User: The target is a bacterial ribosome-associated protein.

Target sequence: MDFELRSEYIPLCDLLKYCGITETGGMAKQLVAEGMVLVDGEVELRKRAKIRSGQVVSGDGFSIRVE

Starting minibinder sequence: SAAERRALDRFKDAYEVFLDEADALPPEARARLKRSPGNRQITSLLRRVITEGGYSLREIREGYREASSYDDPDERRLARSFYDSLLRIAEQ

Here is the predicted structure of the unmutated complex.
């Protein structure tokens, strides 16, 4: 799926919630803390990670291209 | 176990610091780090630790020794700092 970024960046947990990967921000934070989320193919553990245009956020059953 | 969970949490904390320090590099240096053998070793170790639930101090010491031999000063500094933080925690 594609996500159109309207700002310089979006926090990783907000992206996961807005794209419907998780129902809540708390669930998104837990998914990240468990090492289930990749940013550009590498495990990302920082729930506050700033995601910018050109990056790909992925995990089990999802892939988000940030544009 | 509680001990295994604490070791995993420490490993995750060290990796978060490593990511923060990598992001602070100038863009060219960050790109060079991301494709480096030192980065691949750390990310491969992280994946195994997450899936298998542990690591040995022997492999952390070996990682520190290997990292000390890197020619790239940013790769050397960040990788050594990562392994050193895990070694210092174990000594306490």
């Amino acid at each position: 799926m594609d996500f159109e970024l309207r700002s310089e960046y979006i926090p990783l947990c907000d992206l996961l919630k807005y794209c419907g990967i998780t129902e809540t921000g708390g669930m998104a934070k837990q998914l990240v803390a468990e090492g289930m989320v990749l940013v550009d193919g590498e495990v990302e553990l920082r729930k506050r990670a700033k995601i910018r245009s050109g990056q790909v956020v992925s995990g089990d059953g999802f892939s988000i291209r940030v544009e | 176990s509680a001990a295994e969970r604490r070791a995993l949490d420490r490993f995750k904390d060290a990796y978060e610091v490593f990511l923060d320090e990598a992001d602070a590099l100038p863009p060219e240096a960050r790109a060079r780090l991301k494709r480096s053998p030192g980065n691949r070793q750390i990310t491969s170790l992280l994946r195994r630790v997450i899936t298998e639930g542990g690591y040995s101090l022997r492999e952390i010491r070996e990682g520190y020794r290997e990292a000390s031999s890197y020619d790239d000063p940013d790769e050397r500094r960040l990788a050594r700092s990562f392994y050193d933080s895990l070694l210092r925690i174990a000594e306490q």

Reply: Every complex described here is a computed model, and the binding outcomes are predictions drawn from those models rather than measurements.

User: The first trial is L19Y, in helix 1 of the binder. What happens?

Reply: Predicted binding is much weaker with L19Y. In the starting design, binder Leu19 rests against target Arg46, whose side chain offers a hydrocarbon stretch below its charged tip. With tyrosine there, the binder has no reliable placement on the target. A long, rigid aromatic side chain may fit poorly in the space that leucine fills. The starting design remains the template, meaning the best design so far, on which each trial is built.

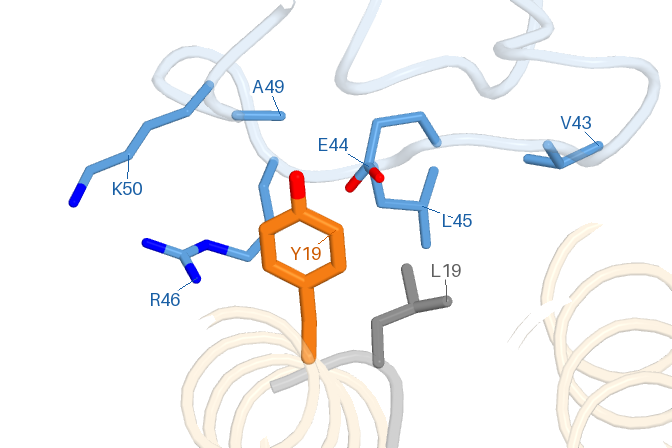
L19Y is shown with target Val43, Glu44, Leu45, Arg46, Ala49 and Lys50, with the old side chain in gray, the new one in orange and target residues in blue. The close-ups each come from a single predicted structure, whose polar contacts are dashed; a bond that most other predictions lack is treated as absent in the text.

User: What about L19V at the same position?

Reply: L19V is also predicted to be very damaging, and the template stays as it is. The contact between binder Leu19 and target Arg46 gives way to a complex too uncertain to interpret. Valine is hydrophobic but shorter, and it branches next to the backbone, so the position seems to depend on leucine's reach and shape.

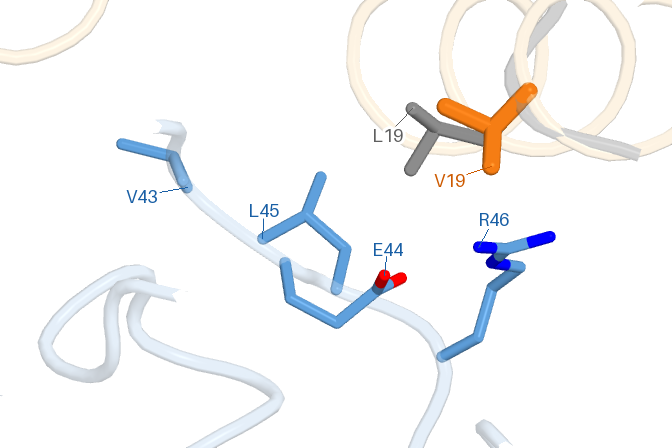
L19V is overlaid on the template's pose, beside target Val43, Glu44, Leu45 and Arg46.

User: How does D20Y+K34N fare?

Reply: The pair sharply reduces predicted binding and is dropped. In the template, binder Asp20 in helix 1 forms a salt bridge with target Arg46, and binder Lys34 in helix 2 forms one with target Glu42. Both replacements are neutral, and no dependable bound arrangement emerges. Losing the charge pairs is a plausible cause, though the trial cannot divide the blame between the mutations.

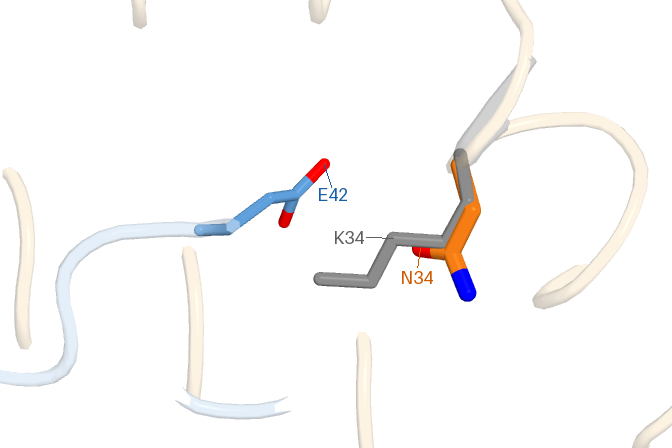
K34N is superimposed on the template's pose, next to target Glu42.

User: What does N39R do in helix 3?

Reply: Predicted binding is stronger with N39R. Binder Asn39 makes a hydrogen bond to target Glu42, and arginine turns that into a salt bridge, its positive tip complementing the acidic side chain. Packing also spreads: binder Tyr15 now meets target Val43, binder Thr43 meets target Glu42, and binder Leu46 reaches target Leu45. The charge pair may help seat both helices more closely. This variant becomes the template.

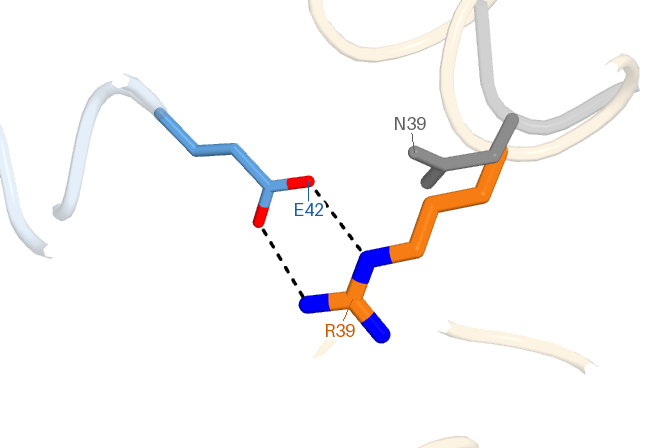
N39R is shown with target Glu42.

User: And L19W+R39K?

Reply: This combination is predicted to be severely damaging. The template has binder Leu19 against target Arg46 and binder Arg39 paired with target Glu42, whereas the variant cannot be placed with confidence. Tryptophan's bulk is a reasonable suspect, given the tyrosine result. However, lysine keeps only the charge of arginine and lacks its broad hydrogen-bonding tip, so it could contribute too. The template keeps Leu19 and Arg39.

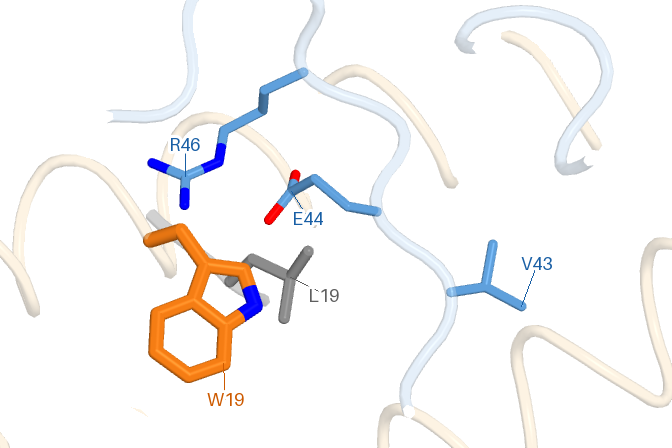
L19W appears beside target Val43, Glu44 and Arg46.

User: What comes of E16D, in helix 1?

Reply: E16D makes predicted binding far weaker and is not carried forward. Binder Glu16 lies against target Leu45 and Arg46, and with aspartate the model settles on no trustworthy complex. The two side chains share a negative charge and differ by a single methylene group. That points to reach, or perhaps to glutamate's greater tendency to form a helix, as the property needed here.

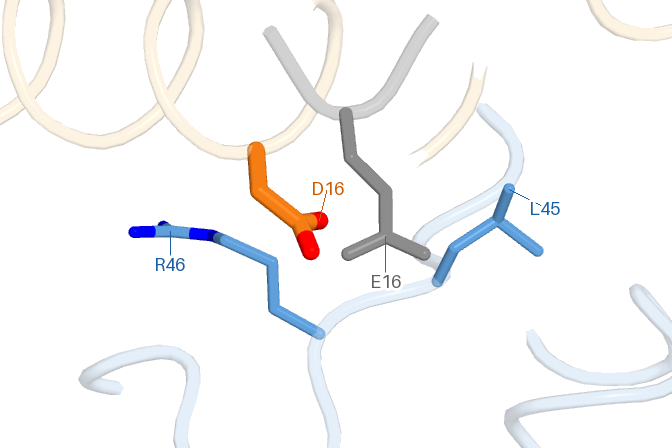
E16D is shown with target Leu45 and Arg46.

User: How does L46M+F82I compare with the template?

Reply: Predicted binding is improved, and the template takes on both mutations. Binder Leu46 in helix 3 touches target Val43 and Leu45, yet the methionine replacing it has no lasting contact with the target. Binder position 82, in helix 5, has none before or after.

The gains appear elsewhere. Binder Lys34 lies against target Asp40 and forms a salt bridge with it, and binder Arg39 adds packing against target Glu42. The helices may be settling a little differently, but this trial cannot assign that to either mutation.

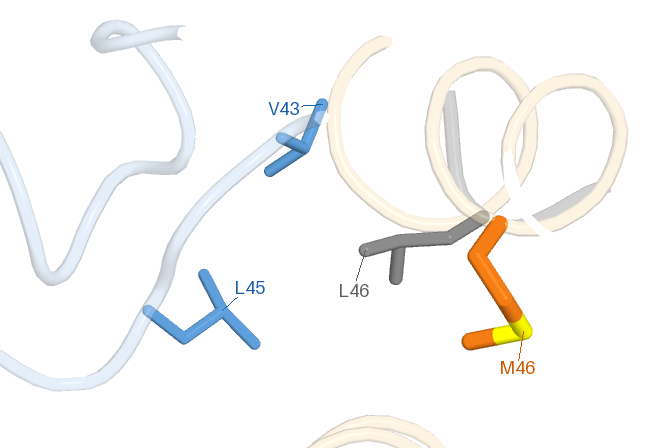
L46M is shown alongside target Val43 and Leu45.

User: What is the effect of R5Q, near the start of helix 1?

Reply: R5Q is predicted to be advantageous, so it joins the template. Neither arginine nor glutamine at binder position 5 holds a consistent contact with the target, and the contacts do not explain the improvement.

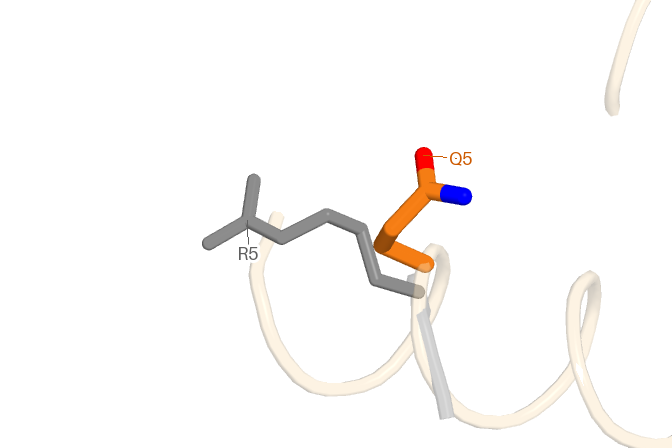
R5Q is shown with no target residue near enough to draw.

User: What happens with K12V+L19E?

Reply: Predicted binding is greatly reduced, and neither mutation is kept. Binder Lys12 in helix 1 leans on target Leu45, and binder Leu19 by now makes a backbone hydrogen bond to target Arg46 as well as packing against it. The variant has no well-defined position on the target. Valine may be too short to stand in for lysine, and glutamate puts a charge where a nonpolar side chain sat. Any attraction to target Arg46 appears insufficient to rescue the pair.

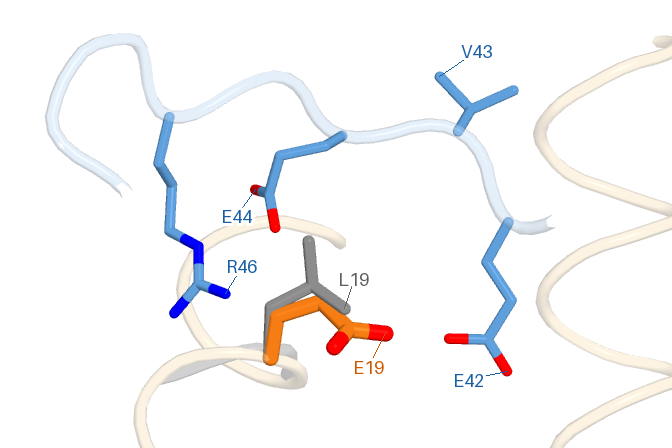
L19E is laid over the template's pose, with target Glu42, Val43, Glu44 and Arg46.

User: And R39I?

Reply: With R39I, predicted binding is much weaker. The salt bridge from binder Arg39 to target Glu42 disappears, and isoleucine, short and uncharged, finds no stable partner. Binder Lys34 also loses its packing and salt bridge with target Asp40, and binder Glu16 comes away from target Arg46. A new contact between binder Ile50 and target Val43 does not compensate. The arginine seems to steady the interface beyond its own contact, and it stays in the template.

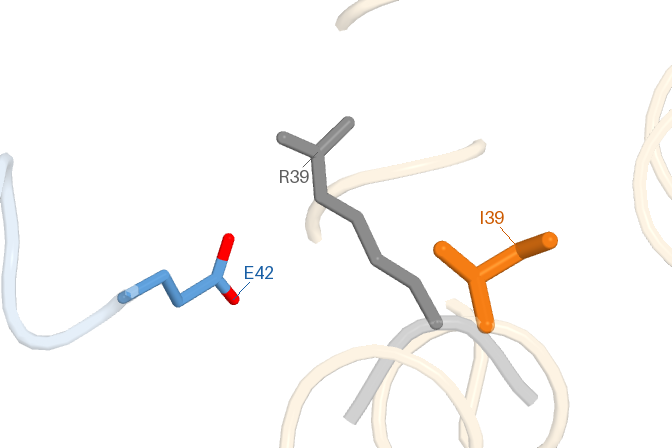
R39I appears next to target Glu42.

User: What does K12A do by itself?

Reply: K12A is predicted to be highly damaging, so the template retains Lys12. That binder lysine packs against target Leu45, while the alanine variant yields no credible docking. Because the partner is nonpolar, the useful part of lysine is probably its long hydrocarbon stem. Alanine lacks that reach, as does the valine tried there earlier.

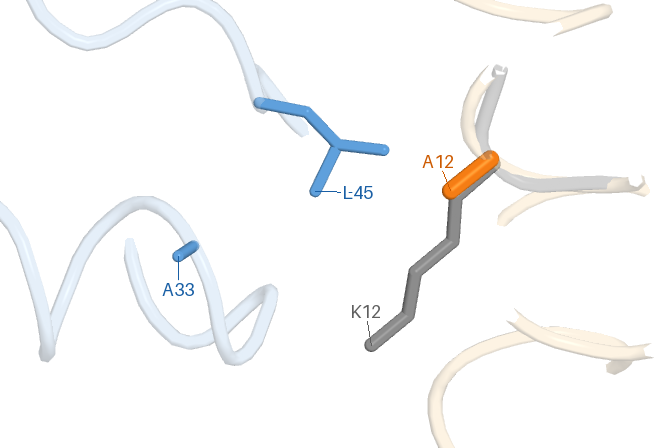
K12A is overlaid on the template's pose, near target Ala33 and Leu45.

User: How about Y15K, also in helix 1?

Reply: Y15K reduces predicted binding steeply and is set aside. Binder Tyr15 does two jobs in the template, covering target Val43 and Leu45 and hydrogen bonding to the backbone of that valine. With lysine, the binding geometry becomes uncertain. A flexible, charged chain is probably a poor substitute for a flat ring that shields nonpolar side chains while holding a hydroxyl in a fixed direction.

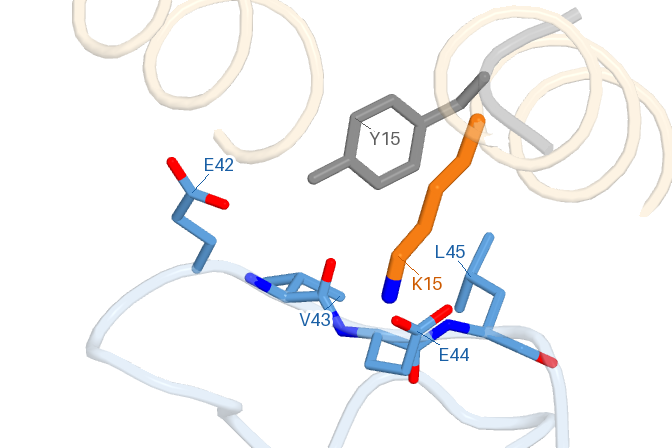
Y15K is superimposed on the template's pose, with target Glu42, Val43, Glu44 and Leu45.

User: What is the outcome for Y15V+D20L?

Reply: Predicted binding is far weaker, leaving the template as it is. The mutations remove the ring and hydroxyl with which binder Tyr15 engages target Val43 and Leu45, along with the charge that pairs binder Asp20 with target Arg46. No convincing complex remains. Either loss could be responsible, and making both positions aliphatic does not appear to replace those specific interactions.

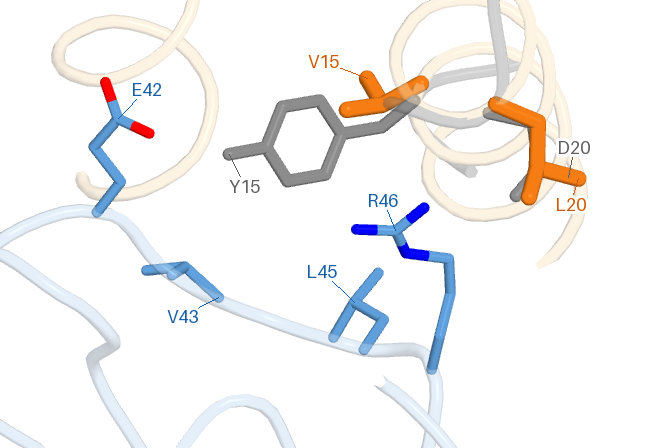
Y15V+D20L is laid over the template's pose, beside target Glu42, Val43, Leu45 and Arg46.

User: I82F puts the starting residue back in helix 5. How does it fare?

Reply: I82F improves predicted binding and gives the new template. Neither residue at binder position 82 keeps in contact with the target. Elsewhere, binder Ile50 gains packing against target Gly35 and Val43, while binder Arg47 loses its contact with target Val43. Phenylalanine may act through the binder's own fold, shifting how helix 3 is presented. The result also hints that L46M drives the earlier gain from L46M+F82I, although that is an indirect inference.

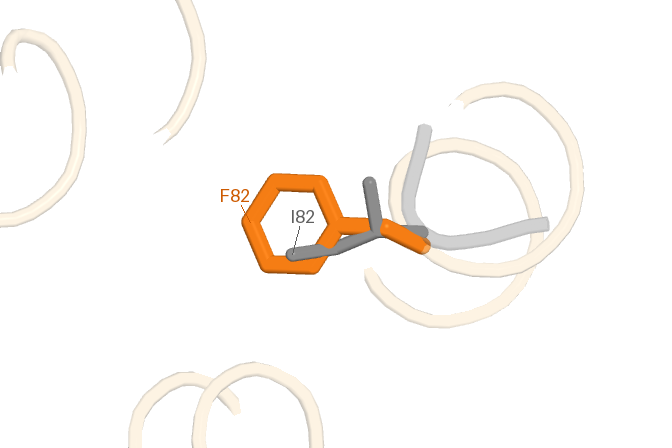
I82F is shown with no target residue within drawing distance.

User: What does L19K give?

Reply: It gives much weaker predicted binding, and the template keeps leucine. Binder Leu19 has both packing and a backbone hydrogen bond with target Arg46, but the lysine variant cannot be positioned reliably. Lysine would bring a positive charge close to that arginine. Repulsion may therefore add to the mismatch in shape suggested by the uncharged tyrosine and valine variants.

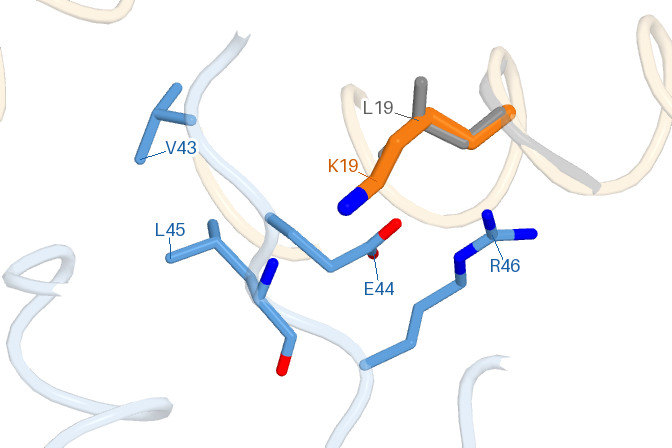
L19K is overlaid on the template's pose, with target Val43, Glu44, Leu45 and Arg46.

User: What about Y15W?

Reply: Y15W is predicted to be strongly damaging and is not adopted. Binder Tyr15 sits over target Val43 and Leu45, whereas tryptophan leaves the bound arrangement unresolved. Its double ring is larger and has no hydroxyl to offer the backbone of target Val43 in the same geometry. Being aromatic does not seem to be enough at this position.

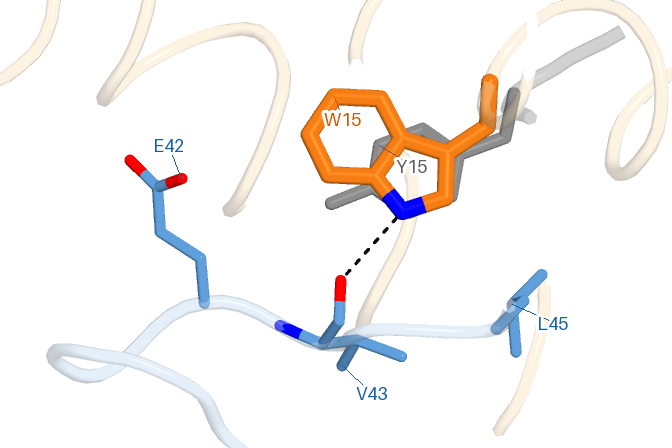
Y15W is shown with target Glu42, Val43 and Leu45.

User: What happens with E62A, in helix 4?

Reply: Predicted binding is greatly reduced by E62A, so Glu62 stays in the template. Binder position 62 makes no persistent contact with the target as either glutamate or alanine, which leaves the result unexplained by the interface. An effect on the binder's fold or charge balance is possible.

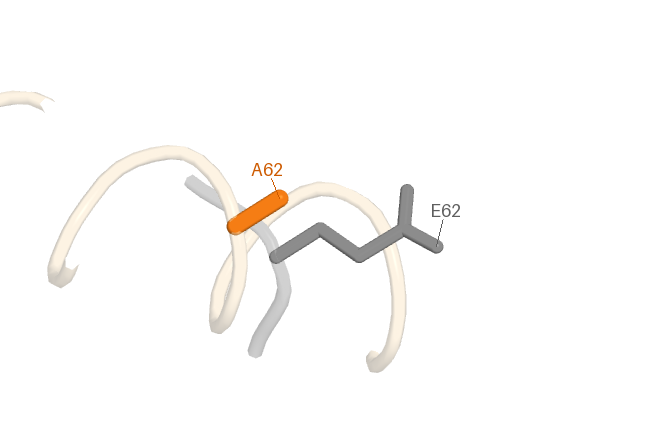
E62A is shown with no target residue close enough to include.

User: How do the mutations in E16D+L19V behave together?

Reply: Together they make predicted binding far weaker, as each does alone in an earlier template, and both are discarded. Binder Glu16 normally lies along target Leu45 and Arg46, with binder Leu19 also against that arginine. Shortening both side chains leaves no dependable model of the complex. Although charge and hydrophobic character are preserved, reach is lost, and both replacements are less favorable in a helix.

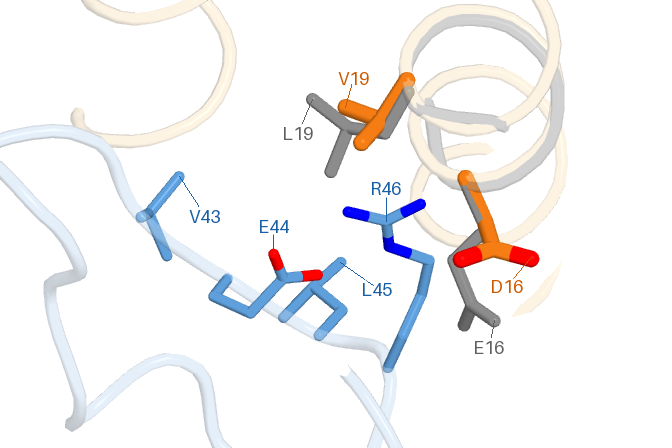
E16D+L19V is superimposed on the template's pose, near target Val43, Glu44, Leu45 and Arg46.

User: And Y15Q?

Reply: Y15Q is predicted to be very damaging, and the template holds on to tyrosine. The hydrogen bond from binder Tyr15 to target Val43 and its packing over target Val43 and Leu45 give way to an ill-defined complex. Glutamine can form hydrogen bonds but has no ring. Taken with the lysine and tryptophan results, this suggests that the site needs tyrosine's particular combination of ring and hydroxyl.

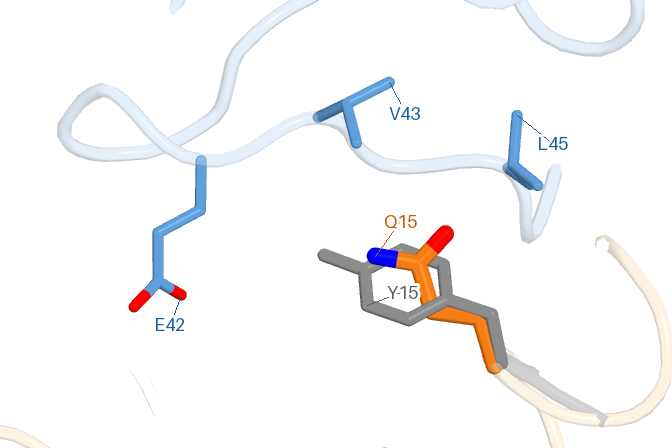
Y15Q is laid over the template's pose, beside target Glu42, Val43 and Leu45.

User: Which design is the best overall?

Reply: It is the starting design with R5Q+N39R+L46M, with binder position 82 back at phenylalanine. Its predicted binding is much stronger than that of the start, and its interface is modeled with confidence.

Final sequence: SAAEQRALDRFKDAYEVFLDEADALPPEARARLKRSPGRRQITSLMRRVITEGGYSLREIREGYREASSYDDPDERRLARSFYDSLLRIAEQ

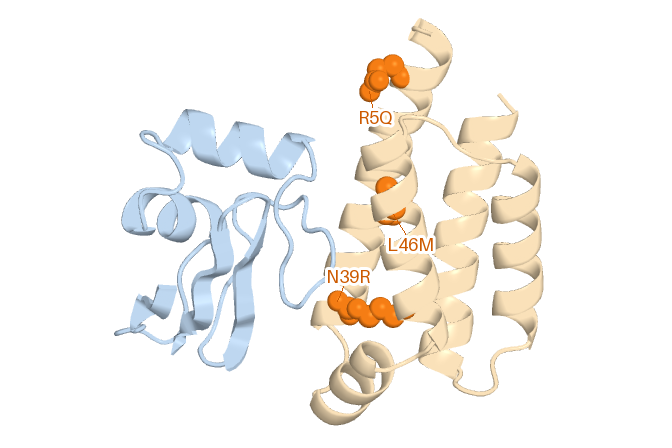
The whole final complex is shown with the target in pale blue, the binder in pale orange and the side chains that differ from the start as orange spheres.

User: What does this target want from a binder?

Reply: The predictions favor a binder that matches three neighboring features of a target loop: the acidic Asp40 and Glu42, the nonpolar Val43 and Leu45, and the basic Arg46.

The acidic part is best met by long, positive side chains. Binder Lys34 pairs with target Asp40, and binder Arg39 pairs with target Glu42, which binder Thr43 also touches. At binder position 39, arginine is favored over both asparagine and isoleucine.

The nonpolar part calls for tyrosine at binder position 15, covering target Val43 and Leu45 and bonding to the loop's backbone. Long side chains at binder Lys12 and Glu16 flank target Leu45. From helix 3, binder Ile50 adds packing against target Gly35, Val43 and Leu45, and binder Arg47 rests on target Leu38, though neither is varied in these trials.

Around target Arg46, the predictions favor leucine at binder position 19, packing from binder Glu16, and salt bridges from binder Asp20 and Asp23. The case for those two aspartates rests mainly on the modeled contacts, since neither is mutated alone.

The predictions also favor binder Gln5, Met46, Glu62 and Phe82, the methionine on less direct evidence, so a residue without target contacts is not necessarily free to change. They argue against shortening binder Lys12 or Glu16, replacing binder Tyr15, removing the charge at binder position 39, or giving binder position 19 an aromatic, charged or shorter side chain. Even substitutions that look conservative can sharply reduce predicted binding at this site.